# Editing a nanobody against GALT6

The target is hydroxyproline O-galactosyltransferase GALT6 from Arabidopsis thaliana.

Target sequence: NIMELPCGLTLGSHITVVGKPRAAHSEKDPKISMLKEGDEAVKVSQFKLELQGLKAVEGEEPPRILHLNPRLKGDWSGKPVIEQNTCYRMQWGSAQRCEGWRSRDDEETVDGQVKCEKWARDDSITSKEEESSKAASWWLSRLIGRSKKVTVEWPFPFTVDKLFVLTLSAGLEGYHVSVDGKHVTSFPYRTGFTLEDATGLTINGDIDVHSVFAG

Starting nanobody, numbered sequentially: QLQLQESGPGLVKPSETLSLTCTVSGGSISSRSYYWGWIRQPPGKGLEWIGHIDYSGSTYYNPSLENRVTISVDTSKNQFSLKLSSVTAADTAVYYCARGSYDYMSEVIFTHRGQGTLVTVSS

The two are predicted to dock like this:
């Protein structure tokens, strides 16, 4: 673990990570990616930040109470995403996947904050080009179904070779992740895990960690 | 809705082969999105990964068991199976079949698991 949490976390605790994502590298044998025909490797830049918990049985690996996985390059969708999950006894829970322009849930919040902030323009907003009014259904769809929601127009929170400051905080209903002072994602507590169960923090992958501290 | 059901003999004699089948419903075993595997829990011990098979038929086994394990697929029955040869009392466990979705970090961890079946190795 990069940091031990001998007394776990409590409400209002936070952990700050200062790090810098590494440039993408070639991965010759990706377990979860399909190499395209003719390709020898997939370009990948990703890292994970995990809170470890109390193991269920002696001899097992500790659960990953929070698995936070920014994927800067190499995700199967072809776009940068942040995936979050819990792993307990060799089984992933339901993934929470932040894709920047889609909500996974109907405005569900954690401590009043959305599970996933947006970082990409809503592509459903098209240029306001007038088309013939005789096509009223497409016309009405453009007016009614046209996205009035302009997503936050700021980039994916992590940029290769750019230092970031990530804050993980413990709220009443879940964990909250901010990067450079701006909320990015919130992850509700999952059944069977409490703040006091968090015993350590690990950080691995395509990242240079400059400092980690608790407050 | 995906369901995984283990079946097979609950009692196996020492030195014989343990054979289990997992029947998959609510999903196709041929899907490229998934891999299929087996885990077990001996009495009083933790869960142990046995192995898995991917959509291409490639198999991956726990090194401690790999010389005794065979995992195979029967696409016509939407089933996959486990054979563990030369069993001893140490192989007594609850056996689970499972499905995993690929995780980009290259970790093989399952997302769904059957209810489990106890297999006892005894004379």
């Amino acid at each position: 673990n990069i940091m031990e949490l001998p007394c776990g976390l409590t409400l209002g605790s936070h952990i700050t990570v200062v790090g810098k994502p590494r440039a993408a590298h070639s991965e010759k044998d990706p377990k979860i990616s399909m190499l395209k025909e003719g390709d020898e490797a997939v370009k990948v830049s990703q890292f994970k930040l995990e809170l470890q918990g109390l193991k269920a049985v002696e001899g097992e690996e500790p659960p990953r109470i929070l698995h936070l996985n920014p994927r800067l390059k190499g995700d199967w969708s072809g776009k940068p995403v942040i995936e979050q999950n819990t792993c307990y006894r060799m089984q992933w829970g339901s993934a929470q996947r932040c894709e920047g322009w889609r909500s996974r849930d109907d405005e569900e919040t954690v401590d009043g904050q959305v599970k996933c902030e947006k970082w990409a323009r809503d592509d459903s907003i098209t240029s306001k080009e007038e088309e013939s009014s005789k096509a009223a259904s497409w016309w009405l769809s453009r007016l009614i179904g046209r996205s009035k929601k302009v997503t936050v127009e700021w980039p994916f929170p992590f940029t290769v070779d750019k230092l970031f400051v990530l804050t993980l905080s413990a709220g009443l209903e879940g964990y909250h992740v901010s990067v450079d002072g701006k909320h990015v994602t919130s992850f509700p507590y999952r059944t069977g895990f409490t703040l006091e169960d968090a015993t350590g923090l690990t950080i691995n992958g395509d990242i240079d960690v400059h400092s980690v501290f608790a407050g | 809705q995906l369901q995984l059901q283990e079946s097979g003999p609950g009692l196996v004699k020492p030195s014989e082969t343990l054979s289990l089948t997992c029947t998959v419903s609510g999903g196709s075993i041929s899907s490229r999105s998934y891999y299929w595997g087996w885990i077990r829990q001996p009495p009083g011990k933790g869960l142990e990964w046995i192995g898995h098979i991917d959509y291409s038929g490639s198999t991956y086994y726990n090194p401690s068991l790999e010389n005794r394990v065979t995992i195979s697929v029967d696409t016509s029955k939407n089933q996959f199976s486990l054979k563990l040869s030369s069993v001893t009392a140490a192989d007594t466990a609850v056996y689970y079949c499972a499905r995993g979705s690929y995780d980009y970090m290259s970790e093989v961890i399952f997302t769904h698991r059957g209810q489990g079946t106890l297999v006892t190795v005894s004379s």

Every structure and binding effect below comes from computation, not experiment.

## Step 1: R32->V/I109->L

When R32->V/I109->L is introduced, the predicted complex is weaker. In the starting binder, R32 in CDR1 only grazes target M34, while I109 in CDR3 rests against target C87, Q91 and W92. The variant cannot be placed reliably on the target, and neither edit can be blamed alone. The starting sequence remains the working design.

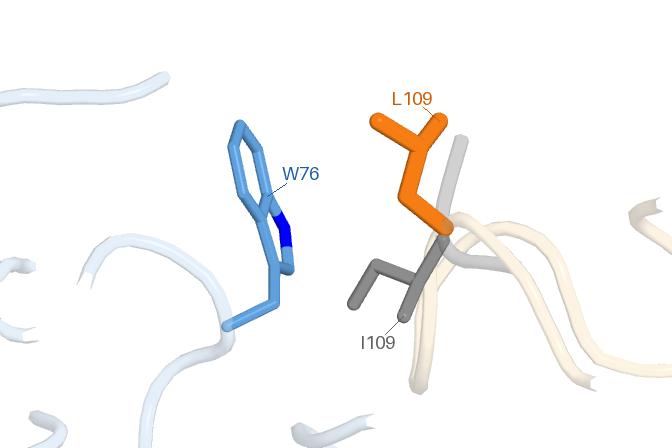
I109->L near target W76, with the old binder overlaid on the new pose, the old side chain gray, the new one orange and the target blue. Dashes in these pictures mark polar contacts in a single prediction; a bond that most other predictions lack is treated as absent in the text.

## Step 2: M105->S

So here's the deal with M105->S: in the model it probably binds worse, and it is dropped. M105 in CDR3 lies against target Q46 and K48. Serine may be too short to fill that space, though there is no trustworthy pose to check.

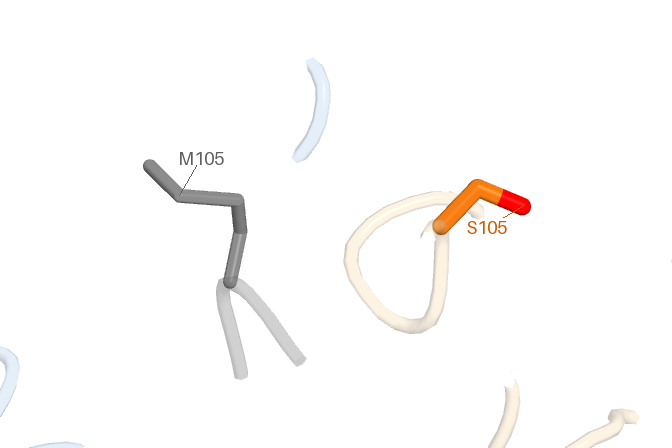
M105->S, with the old binder overlaid on the new pose and no target residue near enough to draw.

## Step 3: I109->L/T111->D

Computed for I109->L/T111->D: tighter binding. Leucine keeps the contacts with target C87 and W92 and trades Q91 for M90. Further along CDR3, T111 has a backbone hydrogen bond to target Q91 and leans on W92, whereas aspartate only brushes both.

Leucine may fit this largely hydrophobic patch better, but it also appears in the weaker variant of step 1, so the accompanying edit matters. Both edits enter the working design.

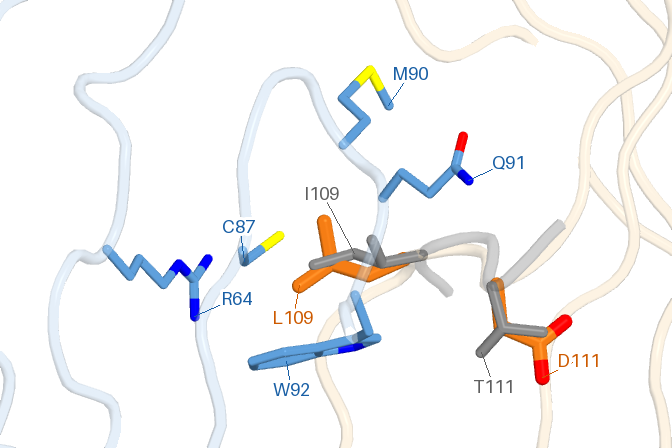
I109->L/T111->D beside target R64, C87, M90, Q91 and W92.

## Step 4: L109->I/F110->H

Here L109->I/F110->H sharply lowers predicted binding and is discarded. The edits affect the leucine's patch and its CDR3 neighbor F110, which forms backbone-to-backbone hydrogen bonds with target M90 and W92. No dependable pose emerges. Since the starting binder docks with I109, the more polar histidine is a reasonable suspect, but it isn't tested alone.

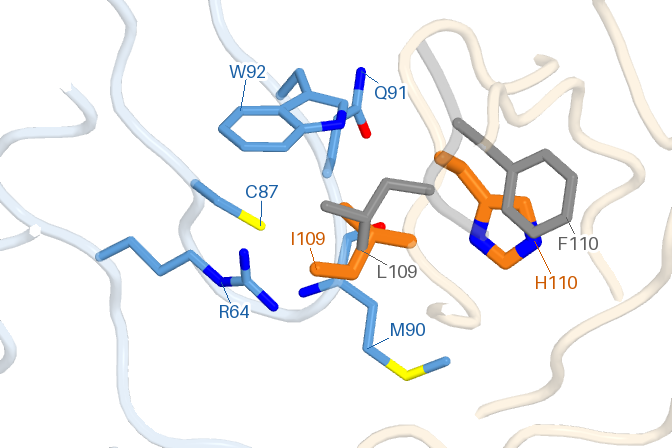
L109->I/F110->H beside target R64, C87, M90, Q91 and W92.

## Step 5: S101->Q/D103->W

Next to the working design, S101->Q/D103->W is predicted to bind about equally well. CDR3 position 101 has no stable target contact either way. At 103, tryptophan exchanges aspartate's contact with target W76 for E83, W92 and A95, and the binder shifts. The larger side chain reaches more surface without a net benefit, and neither edit is kept.

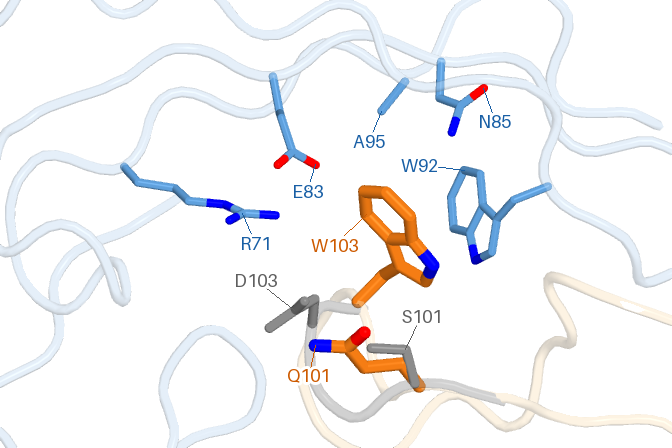
S101->Q/D103->W near target R71, E83, N85, W92 and A95, with the old binder overlaid on the new pose.

## Step 6: E107->M

If the binder takes on E107->M, its engagement is expected to be severely impaired. E107 in CDR3 forms salt bridges with target K48 and R64. Methionine has no charge to offer that basic pair, which plausibly explains why the variant finds no convincing pose. Glutamate stays.

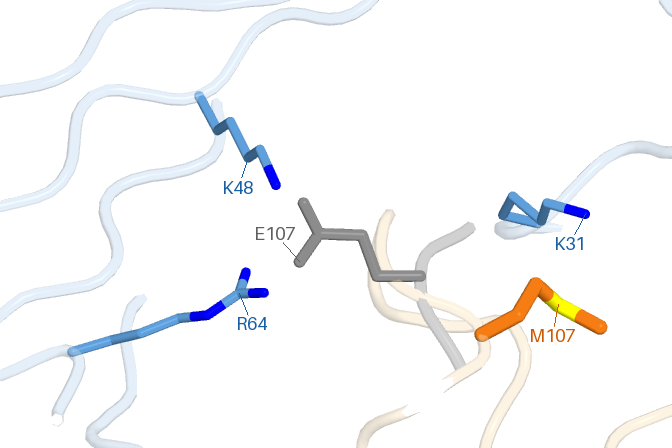
E107->M beside target K31, K48 and R64.

## Step 7: D103->Y/F110->T

With D103->Y/F110->T, the modelled complex is about as tight as before. Tyrosine leaves target W76 for E83, W92 and A95 and hydrogen-bonds to N85. Threonine preserves the backbone pairing at 110 and adds a hydrogen bond to the backbone of target M90.

However, the binder moves, separating framework I39 and Q41 from target M90 and R89, respectively. Gains and losses may cancel. The working design is unchanged.

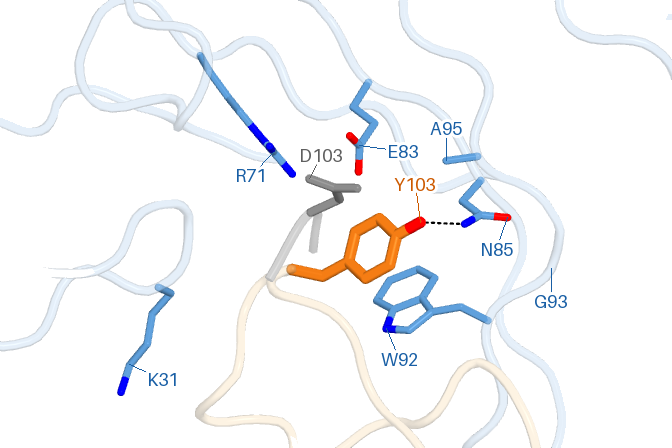
D103->Y near target E83, N85, W92 and A95, with the old binder overlaid on the new pose.

## Step 8: S101->H/E107->Q

The story with S101->H/E107->Q is that it binds worse in the model. Histidine just skims target W76. Glutamine still hydrogen-bonds to target R64, but the salt bridges to K48 and R64 are gone. Together with step 6, this suggests that position 107 needs the charge itself. Both edits are left behind.

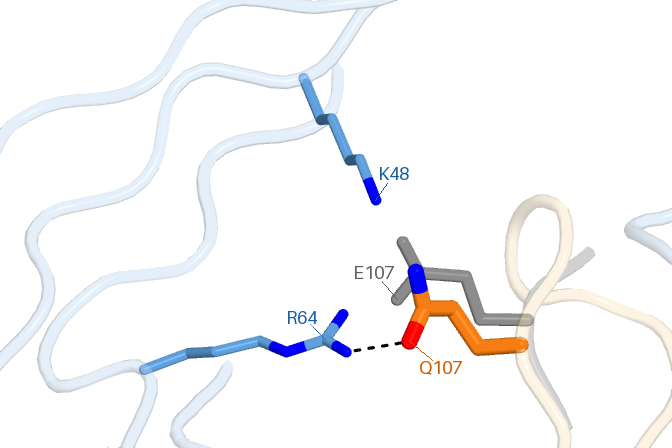
E107->Q beside target K48 and R64.

## Step 9: S101->R/S106->N

The computed result for S101->R/S106->N is slightly tighter binding. Arginine finds no lasting partner, and asparagine at CDR3 position 106 touches target K31 as serine does. Binder F110 gains packing against target M90, but the edited residues' own contacts don't explain the improvement. Both edits carry forward.

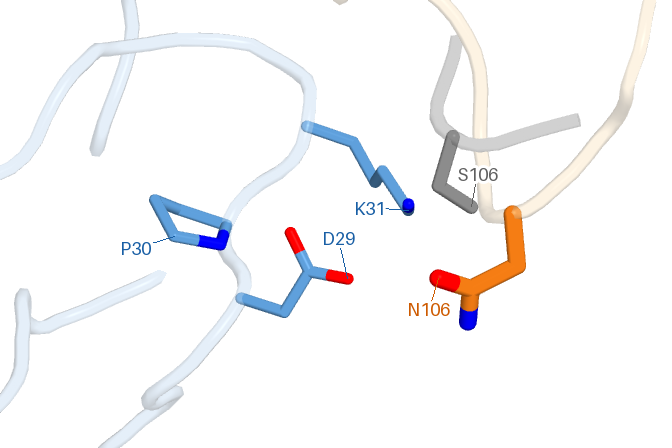
S106->N beside target D29, P30 and K31.

## Step 10: M105->W

Here M105->W greatly raises predicted binding. In the working design, methionine touches target K48, N204 and G205. Tryptophan keeps those, adds Q46 and F47, and hydrogen-bonds to Q46.

The indole offers a broad face plus a hydrogen-bond donor, so it likely fills this site more completely. That also fits the probable loss with little serine in step 2. W105 joins the working design.

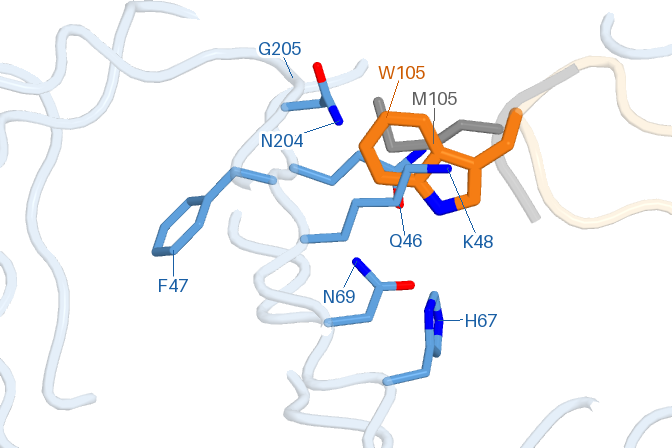
M105->W among target Q46, F47, K48, N204 and G205.

## Step 11: N106->Y/F110->I

Compared with the working design, N106->Y/F110->I is predicted to bind far worse. Tyrosine settles against target K31, which asparagine now only grazes, and isoleucine retains the backbone bonds at 110. But the binder repositions: its I39 loses target M90, its W105 loses target N204, and its R113 loses a hydrogen bond to target Q91. New contacts elsewhere apparently don't compensate, and the pair is dropped.

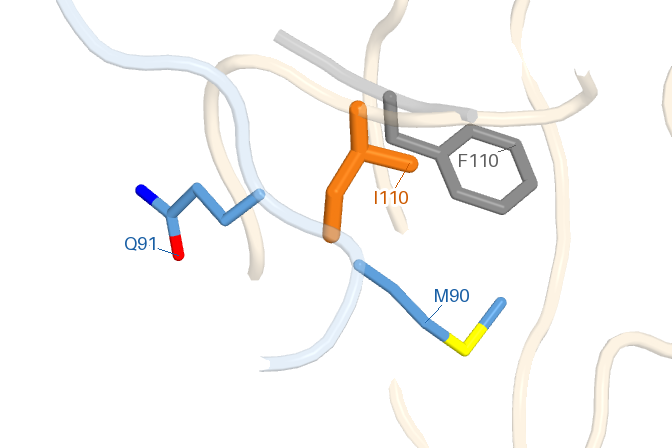
F110->I beside target M90 and Q91.

## Step 12: Y102->W/F110->L

Give the binder Y102->W/F110->L and its predicted engagement falls steeply. Y102 in CDR3 spans target K31, M34 and L35, while tryptophan reaches only K31. Leucine keeps the backbone pairing, yet the altered pose puts binder R32 near target K36 and binder R101 near target R71. Lost packing and repulsion between positive charges could both contribute. Neither edit is adopted.

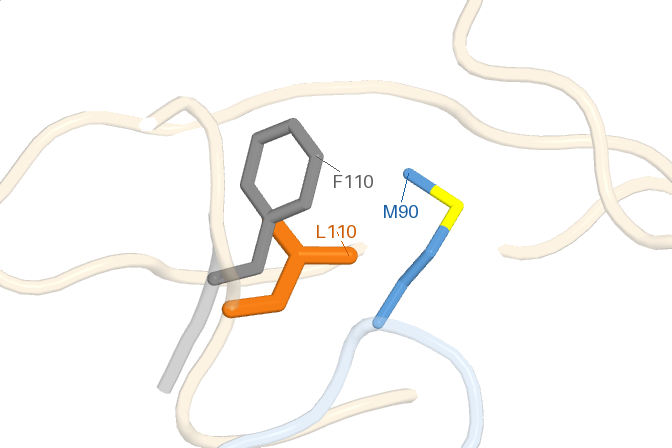
F110->L beside target M90.

## Step 13: L109->V

When L109->V goes in, the modelled complex is much weaker, with no reliable pose. Valine is shorter and branches closer to the backbone, so it presumably cannot span target C87, M90 and W92 as leucine does. Being hydrophobic seems insufficient here, and L109 stays.

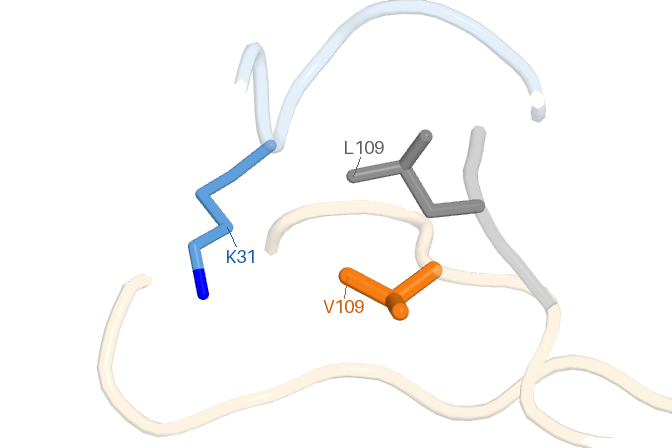
L109->V near target K31, with the old binder overlaid on the new pose.

## Step 14: D54->T/N106->K

As for D54->T/N106->K, it is predicted to bind better. In CDR2, position 54 exchanges packing against target M34 for a glancing contact with P30. Position 106 goes from brushing target D29 and K31 to brushing I32.

The benefit may be indirect: binder Y55 gains a hydrogen bond to the backbone of target M34, binder Y102 meets target S33, and binder Y104 pairs backbones with target I32. Both edits are kept, with their separate contributions unknown.

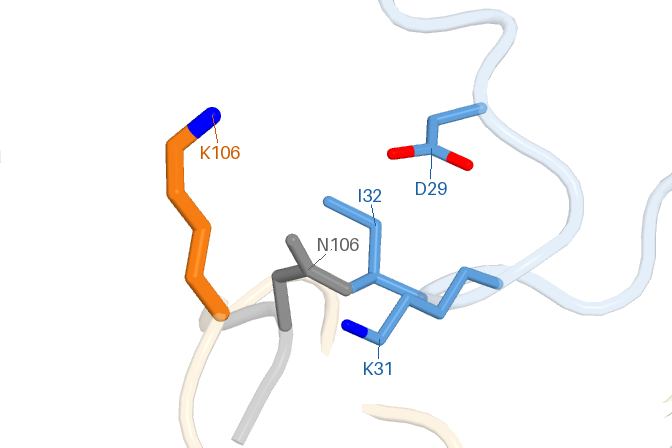
N106->K beside target D29, K31 and I32.

## What GALT6 wants from a binder

The best design overall carries D54->T/S101->R/M105->W/S106->K/I109->L/T111->D and is predicted to bind far better than the start.

Final sequence: QLQLQESGPGLVKPSETLSLTCTVSGGSISSRSYYWGWIRQPPGKGLEWIGHITYSGSTYYNPSLENRVTISVDTSKNQFSLKLSSVTAADTAVYYCARGRYDYWKEVLFDHRGQGTLVTVSS

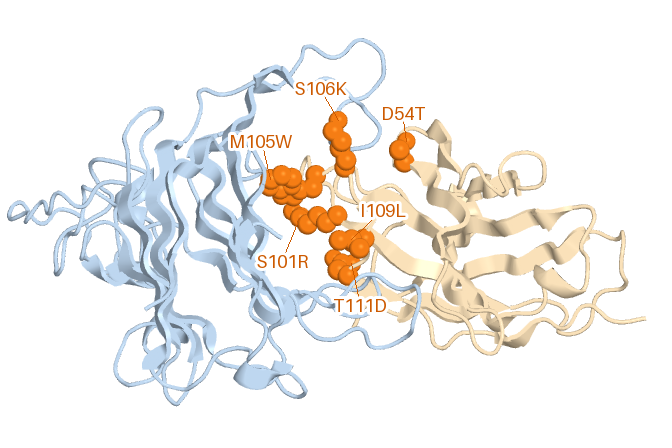
The final complex, with the target pale blue, the binder pale orange and side chains that differ from the start as orange spheres.

The predictions favor an interface carried by CDR3. The clearest preferences are tryptophan at 105 against target Q46, F47, K48, N204 and G205, a negative charge at 107 for target K48 and R64, and leucine at 109 against target C87, M90 and W92. Around these, binder tyrosines 55, 102 and 104 hold the target's I32 to M34 loop segment, while framework I39, Q41 and L47 together cover target E60, R89 and M90.

Binder position 110 pairs its backbone with target M90 and W92, and phenylalanine is the safest choice. Variants with histidine, isoleucine or leucine fare much worse and one with threonine holds level, although each carries a second edit. Positions 101 and 103 appear more permissive.

The predictions argue against shrinking 109 and probably 105, neutralizing 107, and counting on extra local contacts when they come with a shift of the whole binder.